# Mutations in a minibinder against FlgN

The target was the flagellar biosynthesis protein FlgN from Saccharospirillum.

Target sequence: MTIDNTTLTRLDAALRDAQAASDAFKPLLEEELAALKSADITALKTLVERKRQHTEALLTTSQTLLQWCADQNIDPDFASFEAWTQNLAENEREGWQNRWRELRQSLTVNDQHSAVNRQVLATLSSRKQAQMTILRNLLAPTETYSADGQSDTRQPSGWVDRV

Starting binder: SDEAEDVIVLFVKLILNSQPIEAYYGYSGGGEQDADEKKEKIIEKLSKSLSGKMKKKVEKEYKKFKKDLKEIKKILKDDDDD

Backbone model:
């Protein structure tokens, strides 16, 4: 008798709650990608509050799992958890190890989706900034206007850079 | 697999990356400073029980987040109204 029933009940709840929080996050990331692709700012605003609530669930469930690991004097990694399961009956070990792997896989999928969304967002932001720079140069041709005798330099006349 | 990241690192990545970018794309209120403070509190709460190795991984993700946030702020700073 090395593992009391409370320890496994807490582990079951921690893994279940974390899995649920992670699984619920995936559709939000999918909706976010769709909103980014269509430049739907209104949808993005709506998603912020929903993501905030689900982020709080991720925080809570991660802290619970961390506390469970600390209470068992193990590091919160799979190798330490796998070693800890050797305290269980042989027929129970794989089941608990698979639940940990499933959680890790769900979080990994979410991380991949998040990375794609960040890449799409960065591409959109960079493109918009470049457009504003070009527009500023065209709409306010200070260099051309300054060619009226106020400019110090210009590429065709004053300042010939290597272009 | 052996190449999969630790669940705690994945939690941190999702928590850190879920708020600041969306907050910039069309919100007013809730300052950027408040979002940063919440992320720091979240990271500190998670790091209390972490070992040195895992704590370093979490801190690395936080530094990466701060760097990315600075880059995004520069881009958005020049785009007031659309």

All structures and changes in binding described here were computed, not measured.

1. The first candidate combined S49A in binder helix 2 with L50F in the following loop. S49 had no stable contact, while L50 lay against target L66. Predicted binding was weaker, so the starting binder was kept. F50 still met L66 and A49 only grazed it, so the larger ring found no new partner.

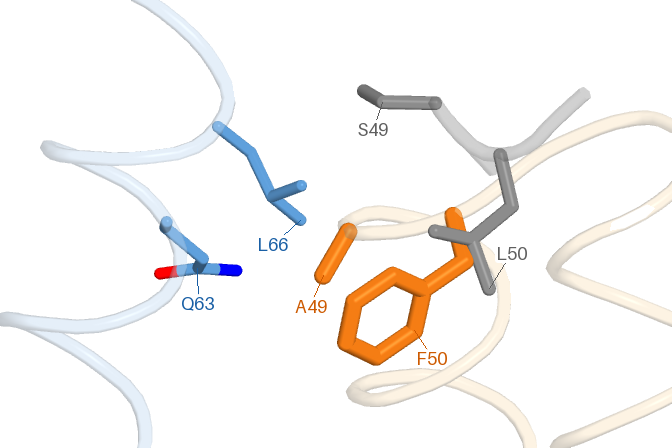
L50F and S49A near target Q63 and L66, with the old binder overlaid on the new pose, old side chains gray, new ones orange and target residues blue. In every panel, a dashed line is a polar contact in that particular model; the text counts only contacts that most of the models share.

2. P20Y changed a helix 1 proline with no stable contact, and D79L a helix 3 aspartate that formed a salt bridge with target K128. Predicted binding was stronger, and this became the best design so far. Y20 lay against target R118 and L121, while L79 gave up the bridge and brushed target M132. Covering more nonpolar surface and removing a helical proline may both have helped, but neither mutation was tested alone.

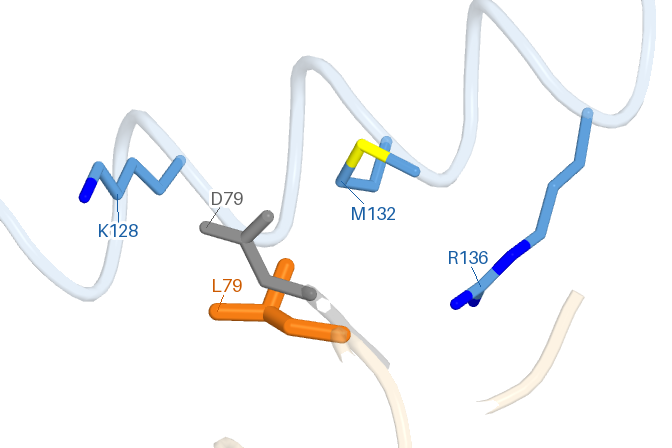
D79L beside target K128, M132 and R136.

3. Y20D removed that tyrosine from target R118 and L121, and D78E lengthened a helix 3 residue whose backbone hydrogen-bonded to target R136. Predicted binding was essentially unchanged, and neither was kept. D20 formed a salt bridge with R118, and E78 a hydrogen bond with target S125. These polar contacts may have offset the lost aromatic packing.

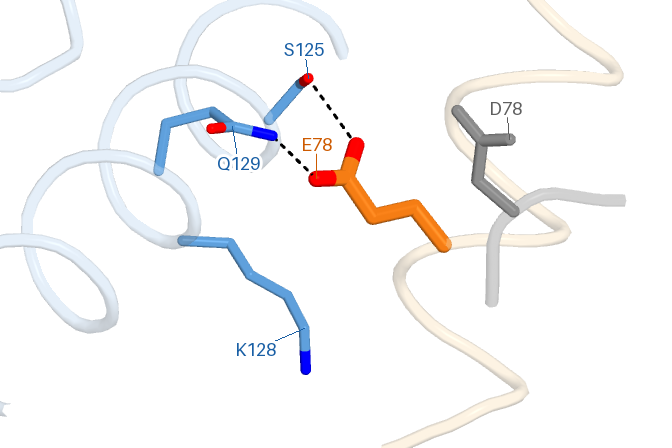
D78E near target S125, K128 and Q129, with the old binder overlaid on the new pose.

4. L10I and I21F both lay in helix 1, where L10 touched target L107, T108 and D111, and I21 touched target E32 and L121. Predicted binding stayed about level, and the pair was dropped. The binder shifted, with F21 also reaching target V48, but I10 lost D111 and binder Y24 lost target L121 and S125. Gains and losses seemed to cancel.

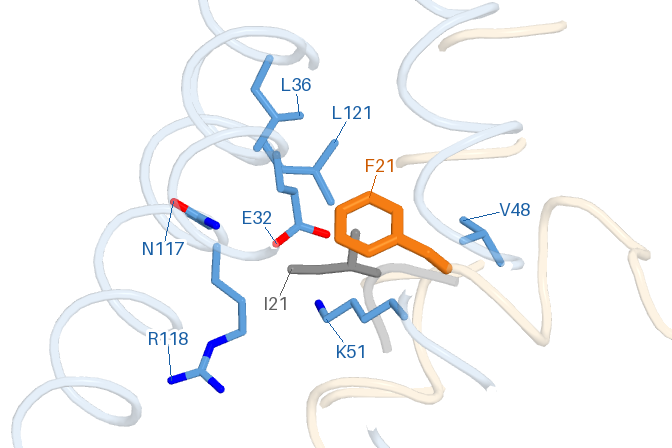
I21F among target E32, L36, V48, K51 and L121.

5. The next candidate carried F11R and E22Y in helix 1. F11 sat against target L58, S62 and L107, while E22 touched target V48 and formed a salt bridge with target R52. The pair was predicted to weaken binding and was discarded. R11 hydrogen-bonded to S62 and the backbone of target T61 but left L58, and Y22 traded the bridge for a hydrogen bond. A charge among leucines and a lost ion pair were both plausible costs.

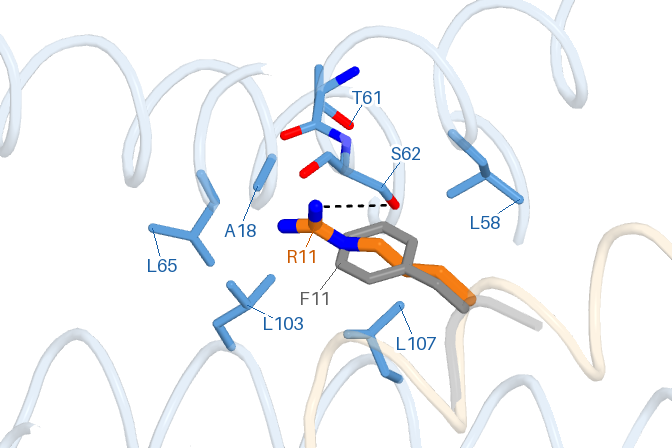
F11R among target L58, T61, S62, L65 and L107.

6. E32Q and K39I each removed a charge from helix 2. Binder E32 had formed a salt bridge with target R52, and K39 had hydrogen-bonded to target T55 and touched target E56. Predicted binding was little changed, so the best design so far stood. Q32 hydrogen-bonded to R52 and I39 skimmed target L59, suggesting that neither charge was essential.

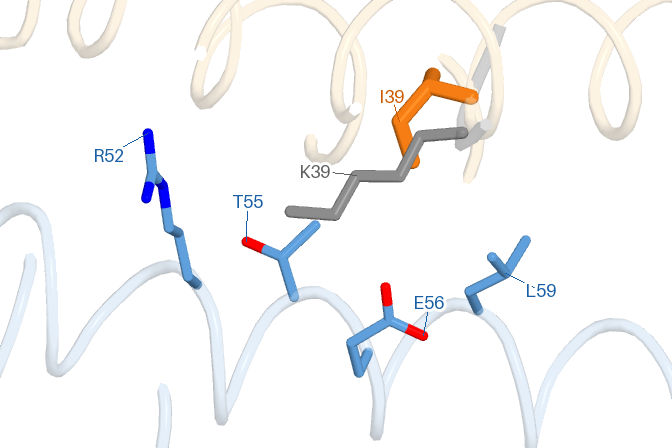
K39I near target R52, T55, E56 and L59.

7. Y20W enlarged the ring resting on target R118 and L121, while D81G altered a binder tail residue with no stable contact. Predicted binding was about the same, and neither was retained. In a shifted pose, W20 kept L121 but exchanged R118 for target E32, and G81 lightly touched target K128. The larger ring apparently rearranged contacts for no net benefit.

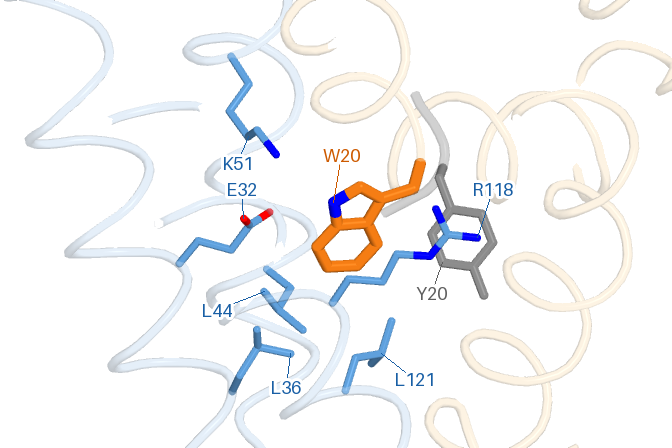
Y20W among target E32, L36, R118 and L121.

8. D2E changed a residue near the binder's N terminus that formed a salt bridge with target R104, and M54D a helix 3 residue lying against target P76 and D77. The pair left predicted binding roughly unchanged and was set aside. E2 had no stable partner, and D54 put a like charge near D77. New contacts from binder D6 to D77 and the backbone of target F78 may have compensated.

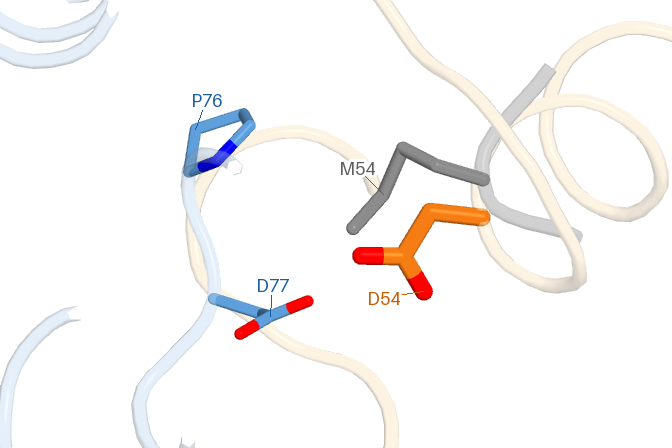
M54D beside target P76 and D77.

9. L10P replaced the helix 1 leucine touching target L107, T108 and D111, and I42F the helix 2 isoleucine touching target L59. Predicted binding was reduced, and the candidate was dropped. F42 also reached target S62 and Q63, but P10 kept only L107 and the pose shifted. Proline lacks the backbone NH that a helix uses for hydrogen bonding, so it may have disturbed helix 1 where isoleucine had been tolerated.

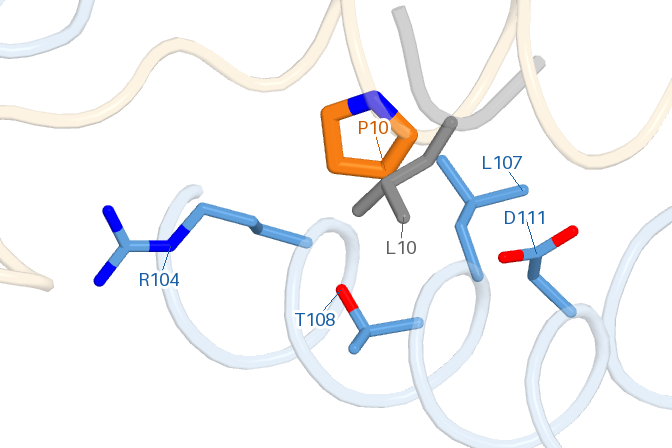
L10P near target R104, L107, T108 and D111.

10. F11M and N17D were made in helix 1, where F11 contacted target L58, S62 and L107, and N17 hydrogen-bonded to target S114 and R118. Together they were predicted to boost binding, giving a new best design so far. M11 kept the same partners with a more flexible nonpolar chain. D17 kept the S114 bond and formed a salt bridge with R118, despite the like charge of nearby target D111. Binder D6 also gained hydrogen bonds to target W100 and the F78 backbone. Better fit and charge pairing could both have contributed.

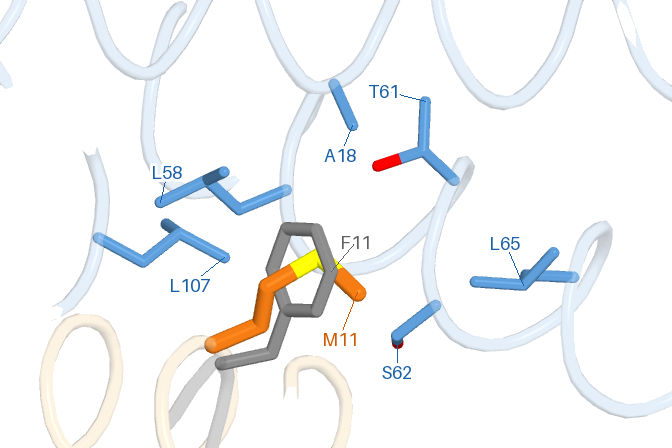
F11M among target A18, L58, S62, L65 and L107.

11. S49I replaced the helix 2 serine, which now grazed target L66, and D68W a helix 3 aspartate in a salt bridge with target R118. Predicted binding was far weaker, and both were discarded. I49 contacted target Q63 and L66, while W68 lay against R118 without balancing its charge. The lost bridge was a likely cost, although S49I may have shared the blame.

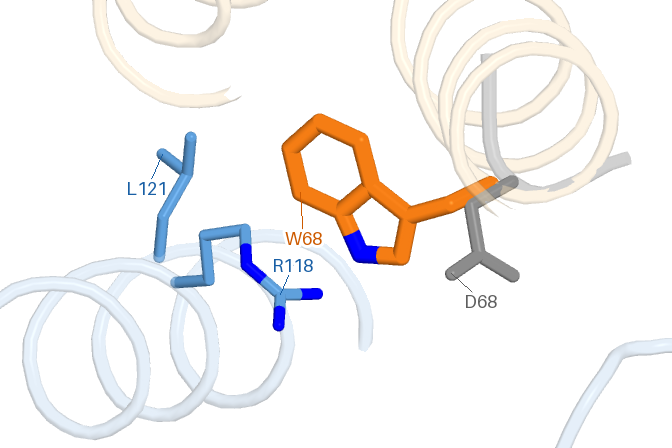
D68W beside target R118 and L121.

12. K48S and S49L changed neighbors in helix 2, where K48 had no stable contact and S49 only brushed target L66. The pair was predicted to diminish binding and was not kept. S48 still had no partner, and L49 sat more fully against L66. The contacts did not explain the decline.

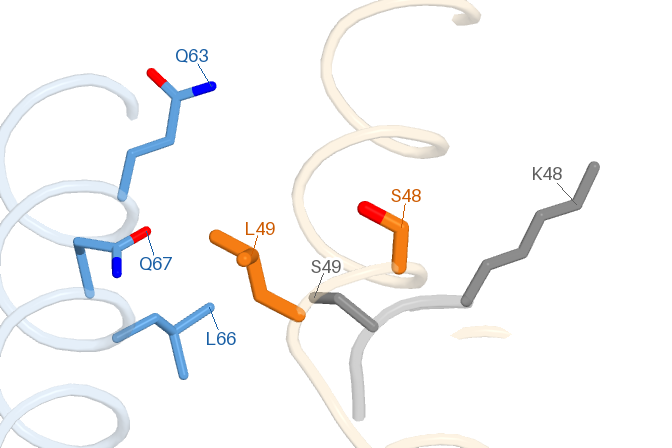
S49L and K48S near target Q63, L66 and Q67.

13. This candidate paired S49L, at the edge of target L66, with L14I in helix 1, where L14 touched target F25, L58 and N110. Predicted binding held about steady, and the best design so far remained. L49 only skimmed L66, while I14 kept the leucine's partners and added target L107 and D111. Binder D6 lost its bonds to target F78 and W100, possibly offsetting that gain.

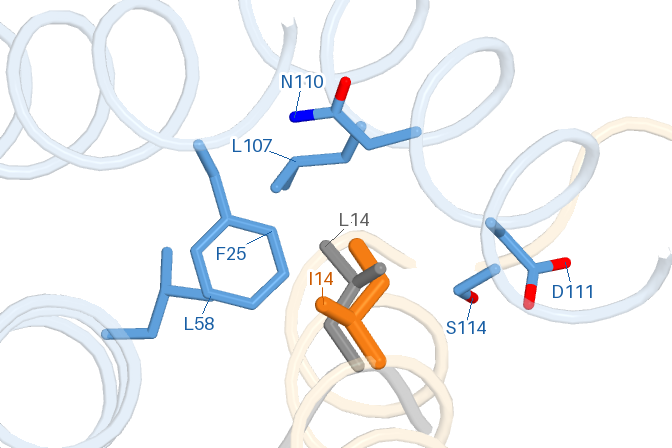
L14I among target F25, L58, L107, N110 and D111.

14. S49L was next combined with D2E. S49 lightly touched target L66, and the N-terminal D2 no longer had a stable partner. Predicted binding was weaker, so neither was carried forward. E2 made no stable contact and L49 rested on L66. The contacts offered no clear cause, but more contact with L66 again came with no benefit.

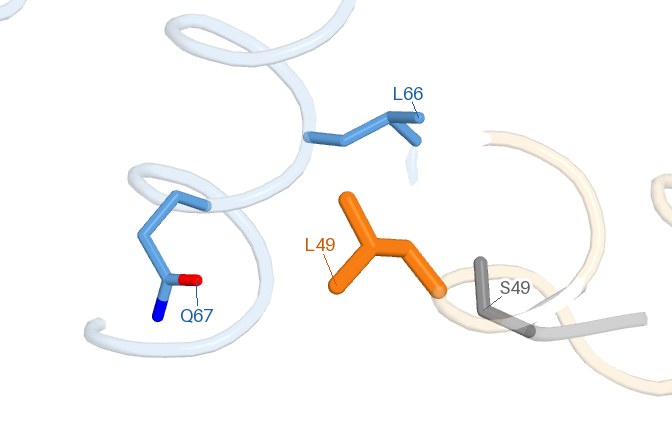
S49L beside target L66 and Q67.

15. M54Y and D68Q both altered helix 3, where M54 lay against target P76 and D77, and D68 formed its salt bridge with target R118. Predicted binding was sharply reduced, and the pair was dropped. Y54 kept both partners and added a hydrogen bond to D77, while Q68 hydrogen-bonded to R118. A neutral hydrogen bond seemed a poor substitute for the ion pair.

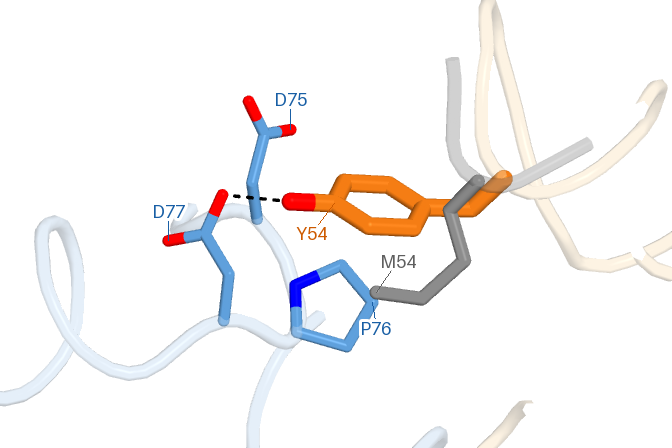
M54Y beside target D75, P76 and D77.

16. M54Y, at target P76 and D77, was then paired with D68F, replacing the aspartate bridged to target R118. This was predicted to weaken binding greatly and was not retained. Y54 behaved as before, F68 lay against R118 and target A122, and binder M11 lost target L58. All three replacements of D68 removed its charge and accompanied large losses, pointing to the salt bridge, though none was made alone.

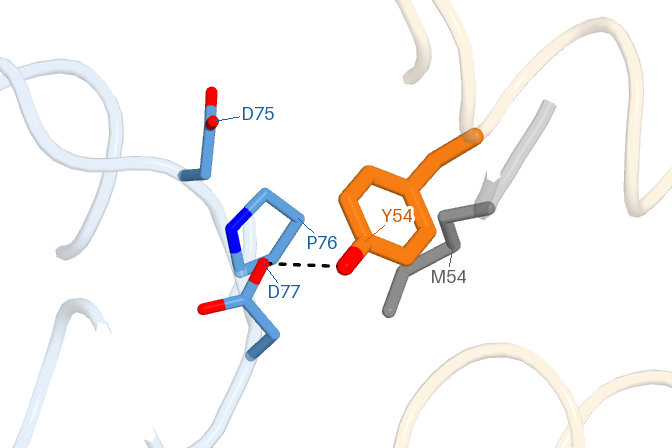
M54Y with target D75, P76 and D77.

17. Y20M replaced the helix 1 ring on target R118 and L121, and L46D the helix 2 leucine on target L66. Predicted binding was reduced, leaving the best design so far in place. M20 only brushed L121, and D46 set a charge against the nonpolar L66. Either could have been costly, since methionine supplied neither the ring of tyrosine or tryptophan nor aspartate's salt bridge.

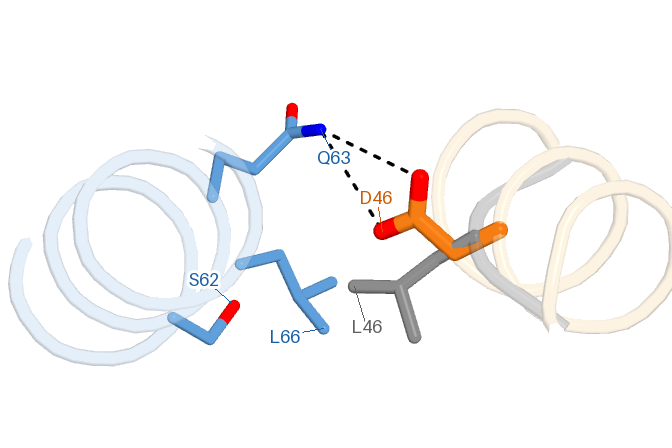
L46D near target S62, Q63 and L66.

18. S49F enlarged the serine that grazed target L66, and K64E reversed a positive charge on helix 3 close to target R118. Predicted binding was much weaker, and both were discarded. F49 reached L66 and target P76, while E64 found no stable partner. Binder Y20 lost target L121, Y24 lost target S125, and D68 lost its close packing against R118. Those losses may have outweighed any relief of charge repulsion.

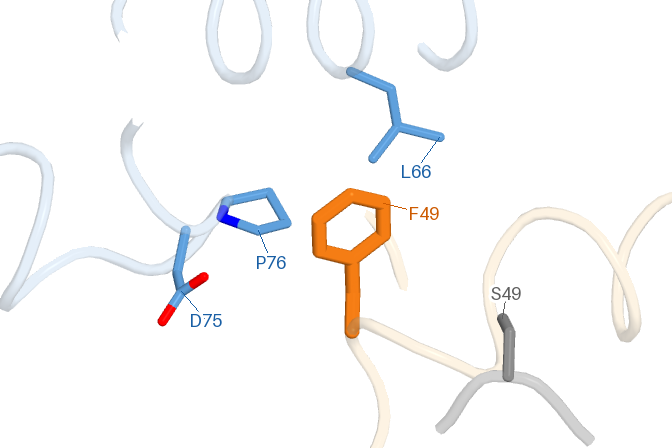
S49F near target L66, D75 and P76, with the old binder overlaid on the new pose.

The best design overall was candidate 10, carrying F11M, N17D, P20Y and D79L. Its predicted binding was far stronger than that of the starting binder, and its interface was modelled with confidence.

Final binder: SDEAEDVIVLMVKLILDSQYIEAYYGYSGGGEQDADEKKEKIIEKLSKSLSGKMKKKVEKEYKKFKKDLKEIKKILKDLDDD

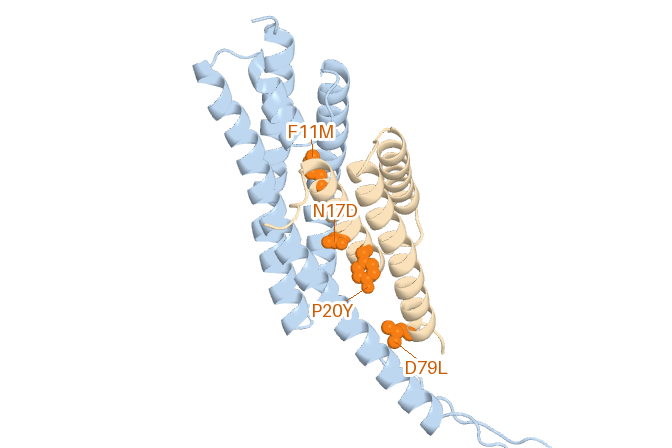
The final complex, with the target pale blue, the binder pale orange and side chains that differ from the start shown as orange spheres.

The predictions favored a nonpolar face on binder helix 1, with V7, L10, M11, L14 and I15 covering target F25, L58, L59, W100 and L107. Methionine suited position 11, and isoleucine was tolerated at 10 and 14. Further along, binder Y20, I21, Y24 and Y25 gathered around target L121, although tryptophan or aspartate at 20 also served in the pairs tried. Binder I42, L46 and L50 supplied nonpolar cover for target L59 and L66, and L79 for target K128 and M132.

The clearest preference was for negative charge at target R118, provided by binder D17 and D68. Further salt bridges joined binder D6, K13, E22, D78 and D80 to target R104, D111, R52, R136 and R162, respectively.

Because mutations came in pairs, each caution remained an inference. The predictions argued most strongly against removing the charge at binder position 68, and also against proline at 10, arginine at 11, aspartate at 46 and tyrosine at 54. They favored leaving serine at 49, where no candidate with a nonpolar replacement improved predicted binding.